# Fitting a nanobody to a DUF1830 domain

A tryptophan is the landmark of this site on the DUF1830 domain-containing protein from Pleurocapsales. It sits on a strand between a tyrosine and two lysines, and a second strand supplies a phenylalanine and a glutamate. The structures and every change in binding described here are computed, and none has been confirmed by measurement.

Target: MPLNEQVVIDQTVNNMLCYYVNSTSKTQLIQVTDDLKVYWKKIVFPQQRILFEAVPEFKLEIQNNQPENIRVTKTILCQKLKVN

Starting nanobody: QVQLVESGGGSVQAGGSLRLSCAASGNTSSLFAMGWFRQGPGKEREGVASINLDLGTPYYTDSVKGRFTISQDNAKNTIYLQMNSLKPEDTAMYFCAGRTLIGPILLRPSSYDYWGRGTQVTVSS

This is the structural model for those sequences.
């Protein structure tokens, strides 16, 4: 397997640069997943912008900020967050 | 700027163990991930193990799974590589690397921004 390649789903990595902004007035907890694992989580304050790498099939999930009852309130396909 | 300093390299017999350390200094809060890379004689630099500093999730190249363990300290400024059951093919210069861009691909050298000077690991048969 080539040193500079990480196989994710079908042995092809099609990574892209993505952009997300929390345009709400509430603090969000977001995570990026591929249905098998969570790759990362981040707290995103109102109007905070983040730049991140993802593959098109990954999902950005917005969770409520109630830690005793965590639920995903919105899901965005990372393909829709591509910087181009 | 982030500075990375590796230590713990050396020579061992096949089947032996070594523990590598990498201390990060400077603007370390900007780091999303850290990892270990290696370059053997006549080979290209390859990912060995990396860790998502926020989640603590480790990633390993297939050839080291079950033998190597990456970990971090509580301050998340130092990572370690416990290397067990060493083989002659593990002989390489081992580099610590740091990455600022958030993302899922953590074993590709071109994805890393900061690099240490390396520490030599030599495994004799």
């Amino acid at each position: 397997m080539p040193l500079n390649e990480q196989v994710v789903i079908d042995q092809t990595v099609n990574n892209m640069l993505c952009y997300y902004v929390n345009s709400t007035s509430k603090t969000q907890l977001i995570q990026v997943t591929d249905d098998l694992k969570v790759y990362w989580k981040k707290i995103v304050f109102p109007q905070q912008r983040i730049l991140f790498e993802a593959v098109p099939e990954f999902k950005l999930e917005i969770q409520n900020n109630q830690p005793e009852n965590i639920r995903v309130t919105k899901t965005i396909l990372c393909q829709k967050l591509k910087v181009n | 700027q982030v500075q990375l300093v590796e230590s713990g390299g050396g020579s061992v017999q096949a089947g032996g163990s070594l523990r590598l350390s990498c201390a990060a200094s400077g603007n370390t809060s900007s780091l999303f991930a850290m990892g270990w890379f290696r370059q053997g004689p006549g080979k290209e630099r390859e990912g060995v193990a990396s860790i998502n500093l926020d989640l603590g999730t480790p990633y390993y190249t297939d050839s080291v799974k079950g033998r190597f363990t990456i970990s971090q300290d509580n301050a998340k400024n130092t990572i370690y590589l416990q290397m067990n059951s060493l083989k002659p093919e593990d002989t390489a210069m081992y580099f610590c690397a740091g990455r600022t861009l958030i993302g899922p691909i953590l074993l590709r050298p071109s994805s890393y921004d900061y690099w240490g000077r390396g520490t030599q690991v030599t495994v004799s048969s």

Numbering runs sequentially along each chain rather than following an antibody scheme. All mutations are in the nanobody, and each round starts from the reference, the best design so far.

In the starting model, the nanobody's Phe32 (CDR1), Leu55 (CDR2) and Ile102 (CDR3) gather around target Trp40.

## Round 1: R99Y, I105S, R108Q

These CDR3 mutations send predicted binding sharply downward. In the reference, Arg99 forms a salt bridge with target Glu53, Ile105 rests against target Asn15, and Arg108 grazes target Val13 and Asn15. The variant sheds positive charge and hydrophobic surface together, and with no reliable model of its complex, the losses cannot be separated.

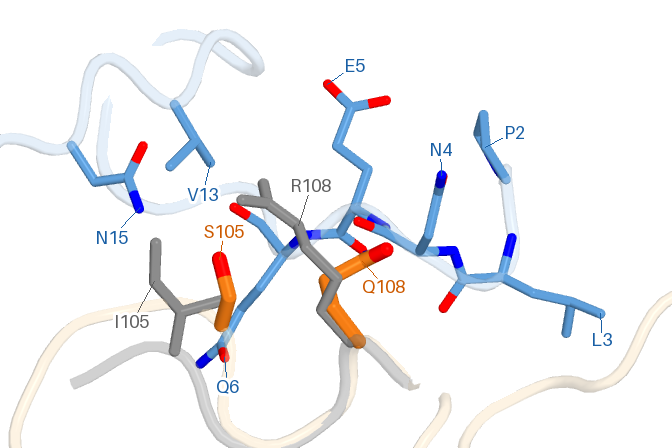
I105S and R108Q on the reference pose near target Val13 and Asn15, with old side chains gray, new ones orange and target residues blue. These views use one predicted model apiece and draw its polar contacts as dashes; the text follows the consensus of the predictions, so the two can differ.

## Round 2: I102N, G103L

For this pair, predicted binding is far lower. Ile102 lies against target Trp40, Lys42 and Phe52 and makes a main-chain hydrogen bond with Glu53. Asparagine could keep that bond but is a poor partner for aromatic rings, and leucine may crowd the spot where Gly103 skims the same Trp40 and Glu53. No convincing pose emerges.

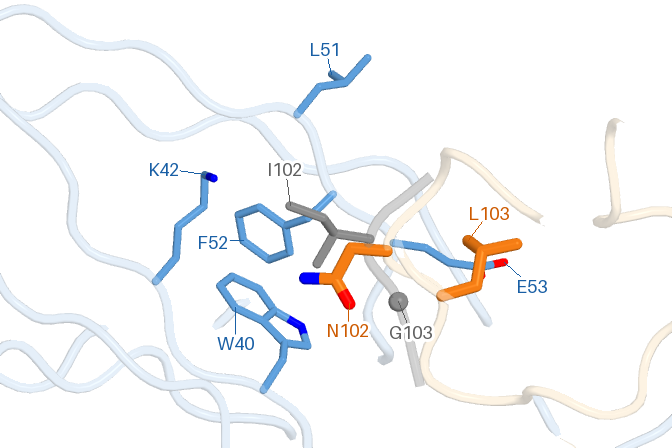
I102N and G103L on the reference pose, beside target Trp40, Lys42, Phe52 and Glu53.

## Round 3: R99S, P104I

This variant is predicted to be a much worse binder than the reference, with no dependable placement. Serine cannot form Arg99's salt bridge, and isoleucine replaces a proline nestled against target Tyr39, Glu53, Ala54 and Phe58. Its branched side chain may fit that space poorly, though either mutation could be responsible.

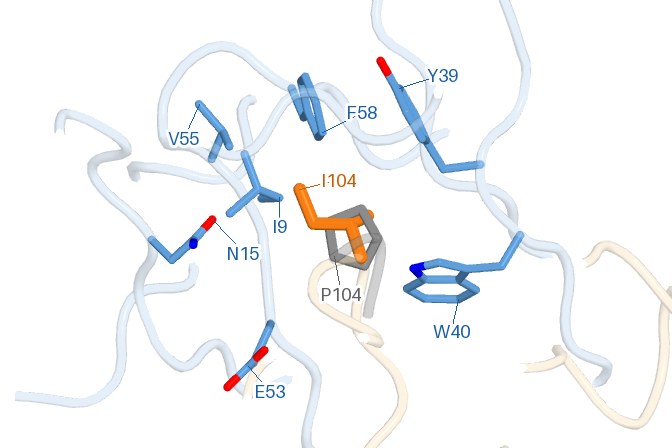
P104I near target Tyr39, Glu53 and Phe58.

## Round 4: F32V, D54E, Y59R, R108L

The computed direction is steeply downward, and the complex becomes uncertain. Asp54, Tyr59 and Arg108 have only glancing contacts, with target Lys41, Lys37 and the Val13/Asn15 pair respectively. Phe32 packs firmly on target Trp40, so shrinking it to valine is a plausible cause, but not an isolated one.

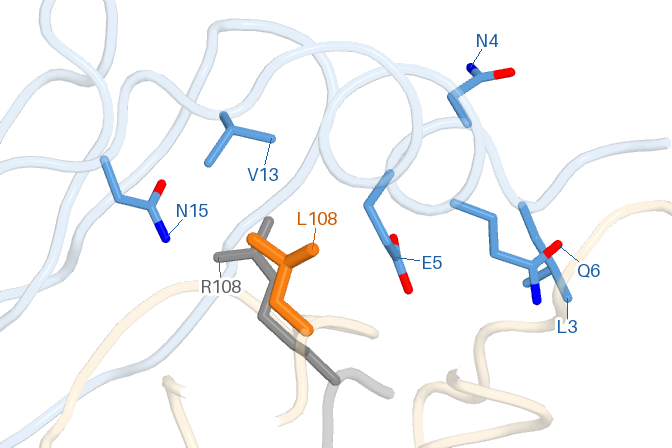
R108L near target Val13 and Asn15.

## Round 5: L55F, L106F

With these two phenylalanines, predicted binding is higher, and the variant becomes the reference. The pose shifts. Where Leu55 touched target Trp40, Phe55 spreads across target Leu29, Lys41, Lys42 and Ile43. Lysine's long hydrocarbon stem makes a good surface for a ring. Phe106 now packs against the tryptophan, from a position that had no steady contact.

The nanobody's Asn52 moves its hydrogen bond from the backbone of target Tyr39 to that of Lys41. Asp54 gains a salt bridge with target Lys42 and a hydrogen bond to the Ile43 backbone. These gains apparently outweigh losing Arg99's salt bridge and Pro104's contact with target Ala54.

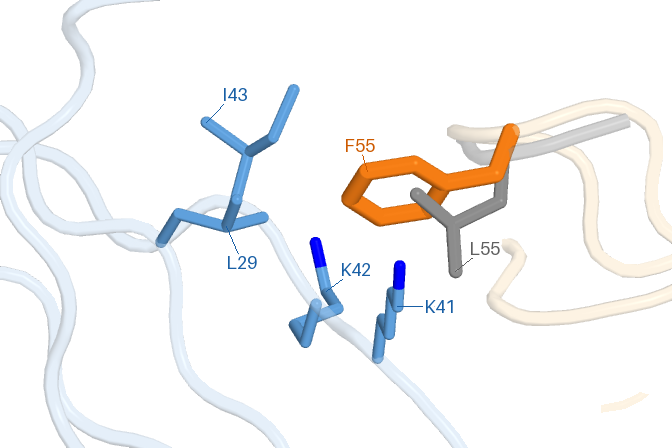
L55F among target Leu29, Lys41, Lys42 and Ile43, with the old binder laid onto the new pose.

## Round 6: D54M, L101F

The variant is expected to bind far less well than the reference and finds no reliable pose. Methionine has neither the charge to pair with target Lys42 nor a carboxylate for the Ile43 backbone. Phenylalanine may also be too bulky where Leu101 meets target Phe52 and Glu53.

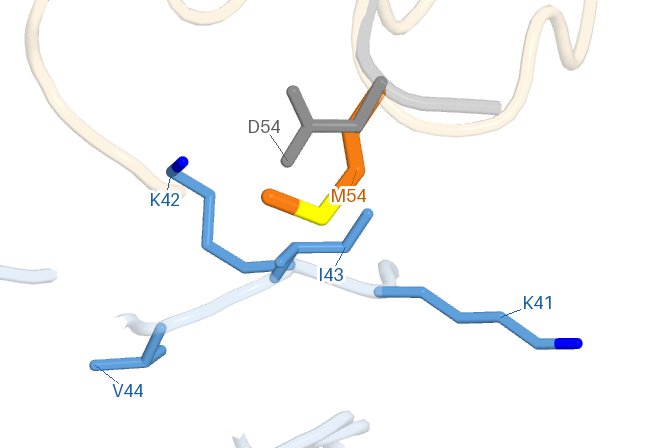
D54M on the reference pose, beside target Lys42 and Ile43.

## Round 7: L101G, L107E

Predicted binding goes down. The pose shifts, and Gly101 keeps none of leucine's packing against target Phe52 and Glu53. Glu107, replacing a leucine with no steady contact, only brushes target Gln11. The missing side chain at 101 is the likelier cost.

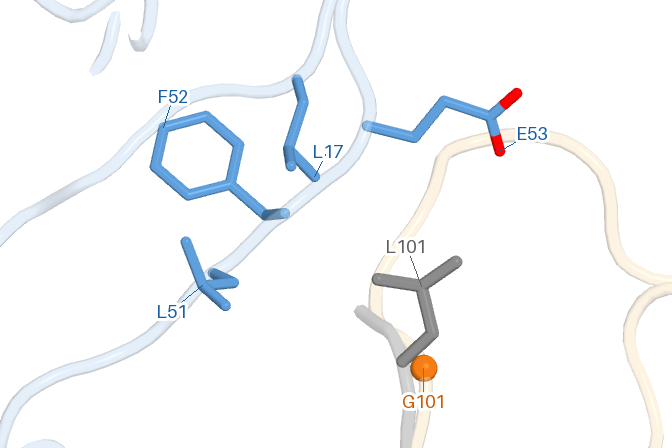
L101G near target Phe52 and Glu53.

## Round 8: N52H, F55Y, R99D, F106Y

For this set, computed binding is much lower, with no trustworthy pose. Histidine may disturb Asn52's hydrogen bond to the target Lys41 backbone. The tyrosines add hydroxyls to rings packed against the target's Leu29/Ile43 patch and Trp40. Asp99 brings negative charge to a position that grazes target Glu53. Any of these could matter.

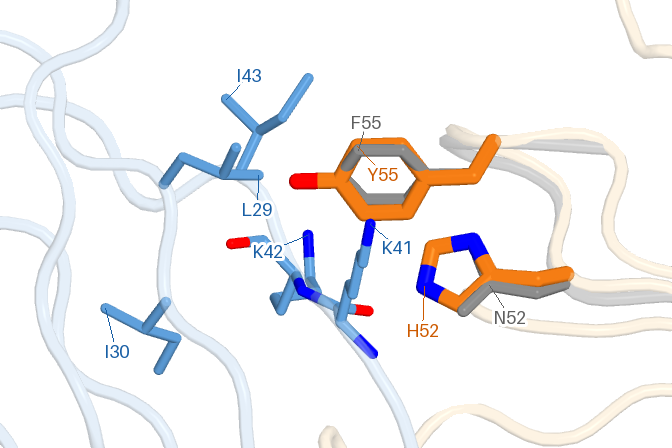
F55Y and N52H on the reference pose, near target Leu29, Lys41, Lys42 and Ile43.

## Round 9: Y59W, R99Y, L107V

This variant models as a far poorer binder than the reference and cannot be placed reliably. Tyr59 only brushes target Tyr39, Arg99 only brushes target Glu53, and Leu107 has no steady partner. The contacts do not explain so large a drop.

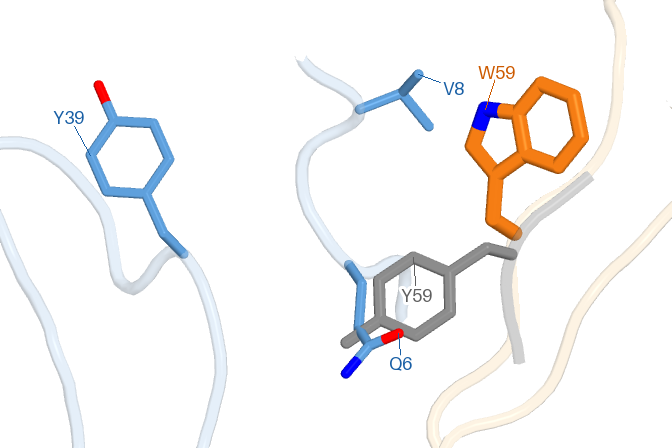
Y59W near target Val8 and Tyr39.

## Round 10: F32E, F55M, R108L

The prediction falls steeply, leaving no credible complex. Glu32 puts a charge where a ring lay against target Trp40, and Met55 trades a flat face for a flexible chain. Leu108 removes the salt bridge that Arg108 makes with target Glu53 in the current pose.

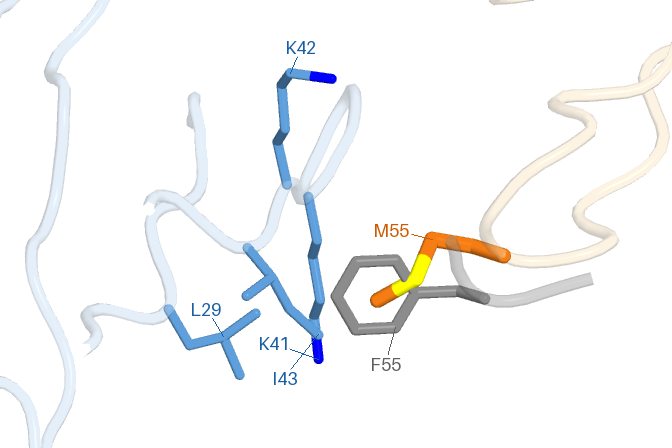
F55M beside target Leu29, Lys41, Lys42 and Ile43.

## Round 11: F55Q, L101W, L107H

Here predicted binding is far lower, and the pose is unresolved. Glutamine is a polar substitute on the target's Leu29/Ile43 patch, and tryptophan may overfill Leu101's place beside target Phe52. His107 replaces a residue with no steady contact to lose.

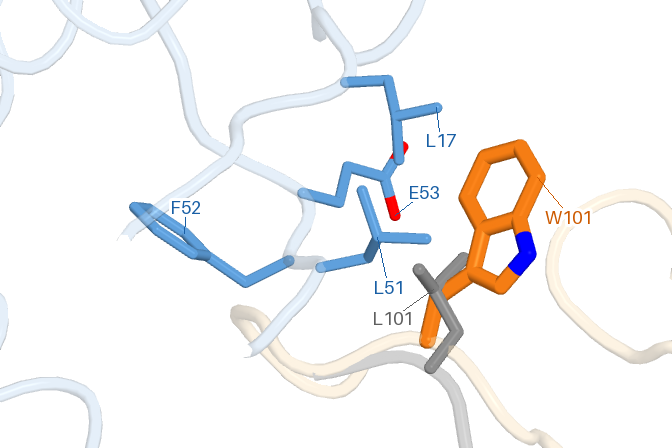
L101W next to target Phe52 and Glu53.

## Round 12: D54E, S110A, S111R

This variant is predicted to bind better than the reference and takes its place. Glu54 keeps aspartate's salt bridge with target Lys42, along with its hydrogen bond and packing at Ile43. Ser111 scarcely reached target Glu53, whereas the longer, positive Arg111 forms a salt bridge with it. Position 110 still has no steady contact.

As the pose shifts, Tyr59 gains a hydrogen bond to the target Tyr39 backbone, while Leu101 and Arg108 let go of target Glu53. Arg111 is a likely contributor, though never tested alone. D54E also appeared in round 4, so a poor combination need not rule out each of its members.

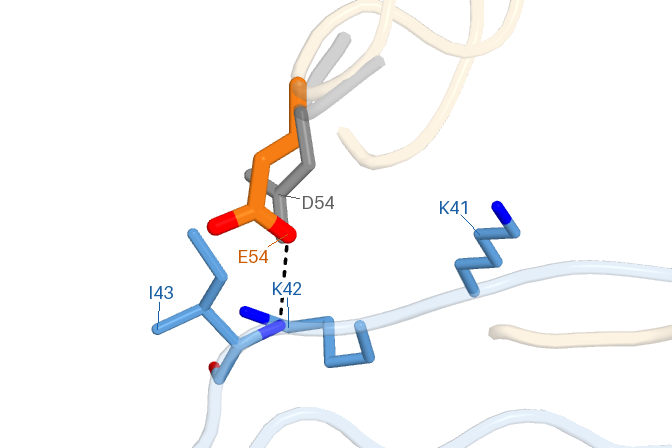
D54E beside target Lys41, Lys42 and Ile43.

## Round 13: Y59W, I102Y, G103I

Computed binding drops heavily, and no firm pose remains. Trp59 may disrupt Tyr59's new hydrogen bond. Ile102 is enclosed by target Trp40, Lys42, Ile50 and Phe52, so tyrosine there, with isoleucine replacing the neighboring glycine, probably demands too much room.

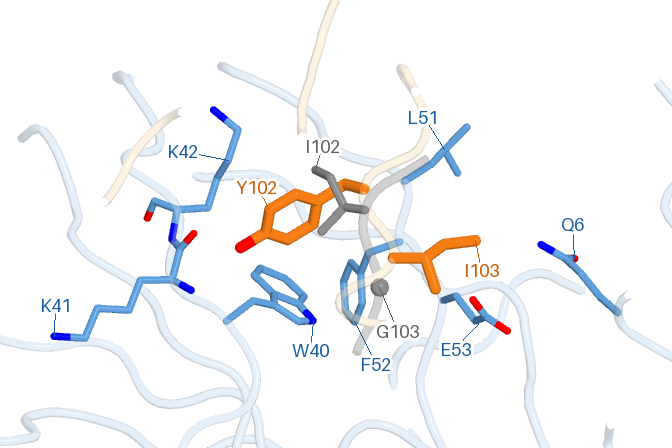
I102Y and G103I on the reference pose, near target Trp40, Lys42, Phe52 and Glu53.

## Round 14: F32Y, F55N, G103D, R108Y

For these four, expected binding is much lower, without a dependable model. Asn55 gives up the ring's broad packing, Tyr32 adds a hydroxyl near target Trp40, and Asp103 brings a like charge toward target Glu53. Arg108 has no steady contact in this reference, making it a less obvious suspect.

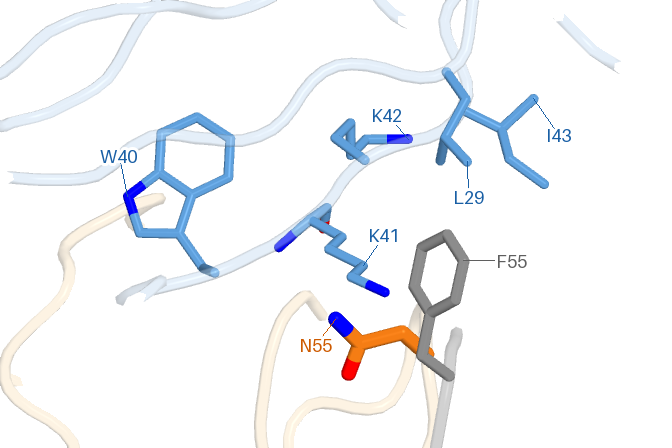
F55N on the reference pose, beside target Leu29, Lys41, Lys42 and Ile43.

## Round 15: T28I, R99L, P104R, I105F

This variant is a better predicted binder and becomes the reference. Ile105 only grazed target Asn15, but Phe105 packs against target Thr12 and Glu53. Arg104 keeps proline's contacts with target Tyr39 and Phe58, though not Glu53, and its long side chain suits aromatic neighbors. Neither Ile28 nor Leu99 touches the target steadily, so Arg99 appears dispensable by this stage.

Phe32 adds contact with target Lys42, Leu101 regains target Glu53, and Tyr59 loses its hydrogen bond. The extra packing may explain the gain, but no single mutation can claim it.

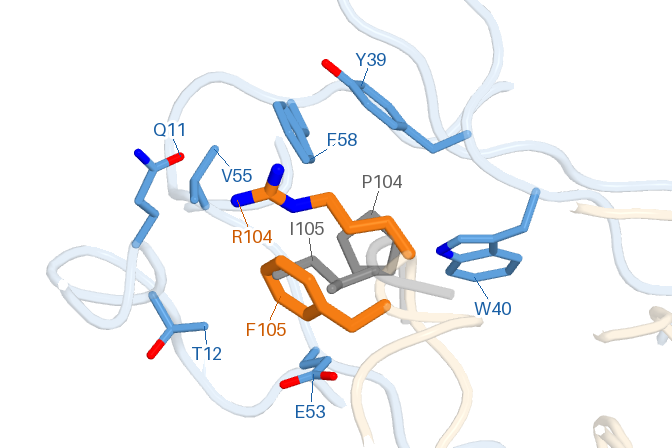
P104R and I105F near target Thr12, Tyr39, Glu53 and Phe58.

## Round 16: E54N, L101G, F106K

The predicted direction is sharply downward, with no secure pose. Neutral Asn54 cannot form the salt bridge with target Lys42, Gly101 removes packing against target Phe52, and Lys106 substitutes a charge for the ring on target Trp40.

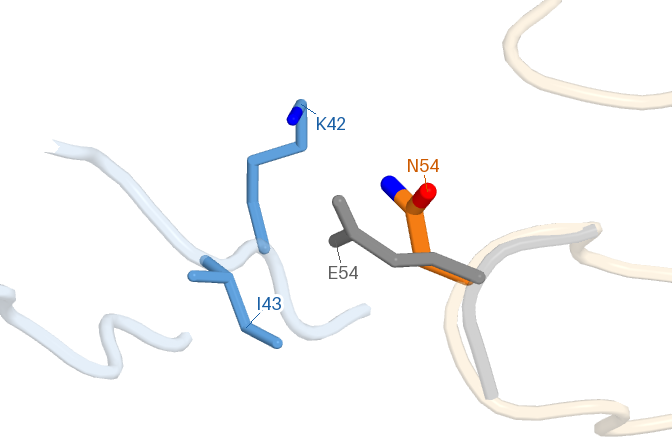
E54N on the reference pose, beside target Lys42 and Ile43.

## The resulting design

The best design is that of round 15, carrying the mutations of rounds 5, 12 and 15. It is predicted to bind far better than the start, and its interface is modelled with confidence.

Final nanobody: QVQLVESGGGSVQAGGSLRLSCAASGNISSLFAMGWFRQGPGKEREGVASINLEFGTPYYTDSVKGRFTISQDNAKNTIYLQMNSLKPEDTAMYFCAGLTLIGRFFLRPARYDYWGRGTQVTVSS

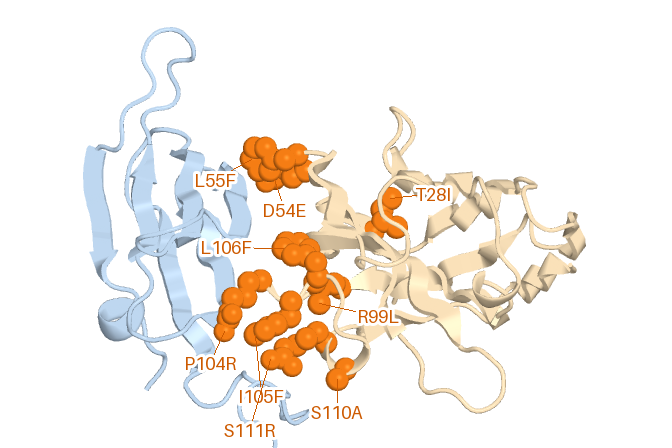
The whole final complex, with the target pale blue, the binder pale orange and side chains that differ from the start as orange spheres.

## What this target wants

The predictions favor hydrophobic cover for target Trp40, supplied by the nanobody's Phe32, Ile102 and Phe106. Ile102 also hydrogen-bonds through its backbone to target Glu53, and the medium-sized Leu101 lies against target Phe52. They favor phenylalanine at 55 for the target's Leu29/Ile43 patch, and accommodate Arg104 against target Tyr39 and Phe58 and Phe105 against target Thr12 and Glu53.

Around this packing, the favored charges are complementary: aspartate or glutamate at 54 for target Lys42, Arg111 for target Glu53, and Arg108, which pairs with target Asp10 in the final model.

The predictions argue against polar replacements for the packing residues, losing the acid at 54, glycine or aromatics at 101, and giving Gly103 a larger side chain. Every variant combined mutations, so these warnings remain inferences about individual positions.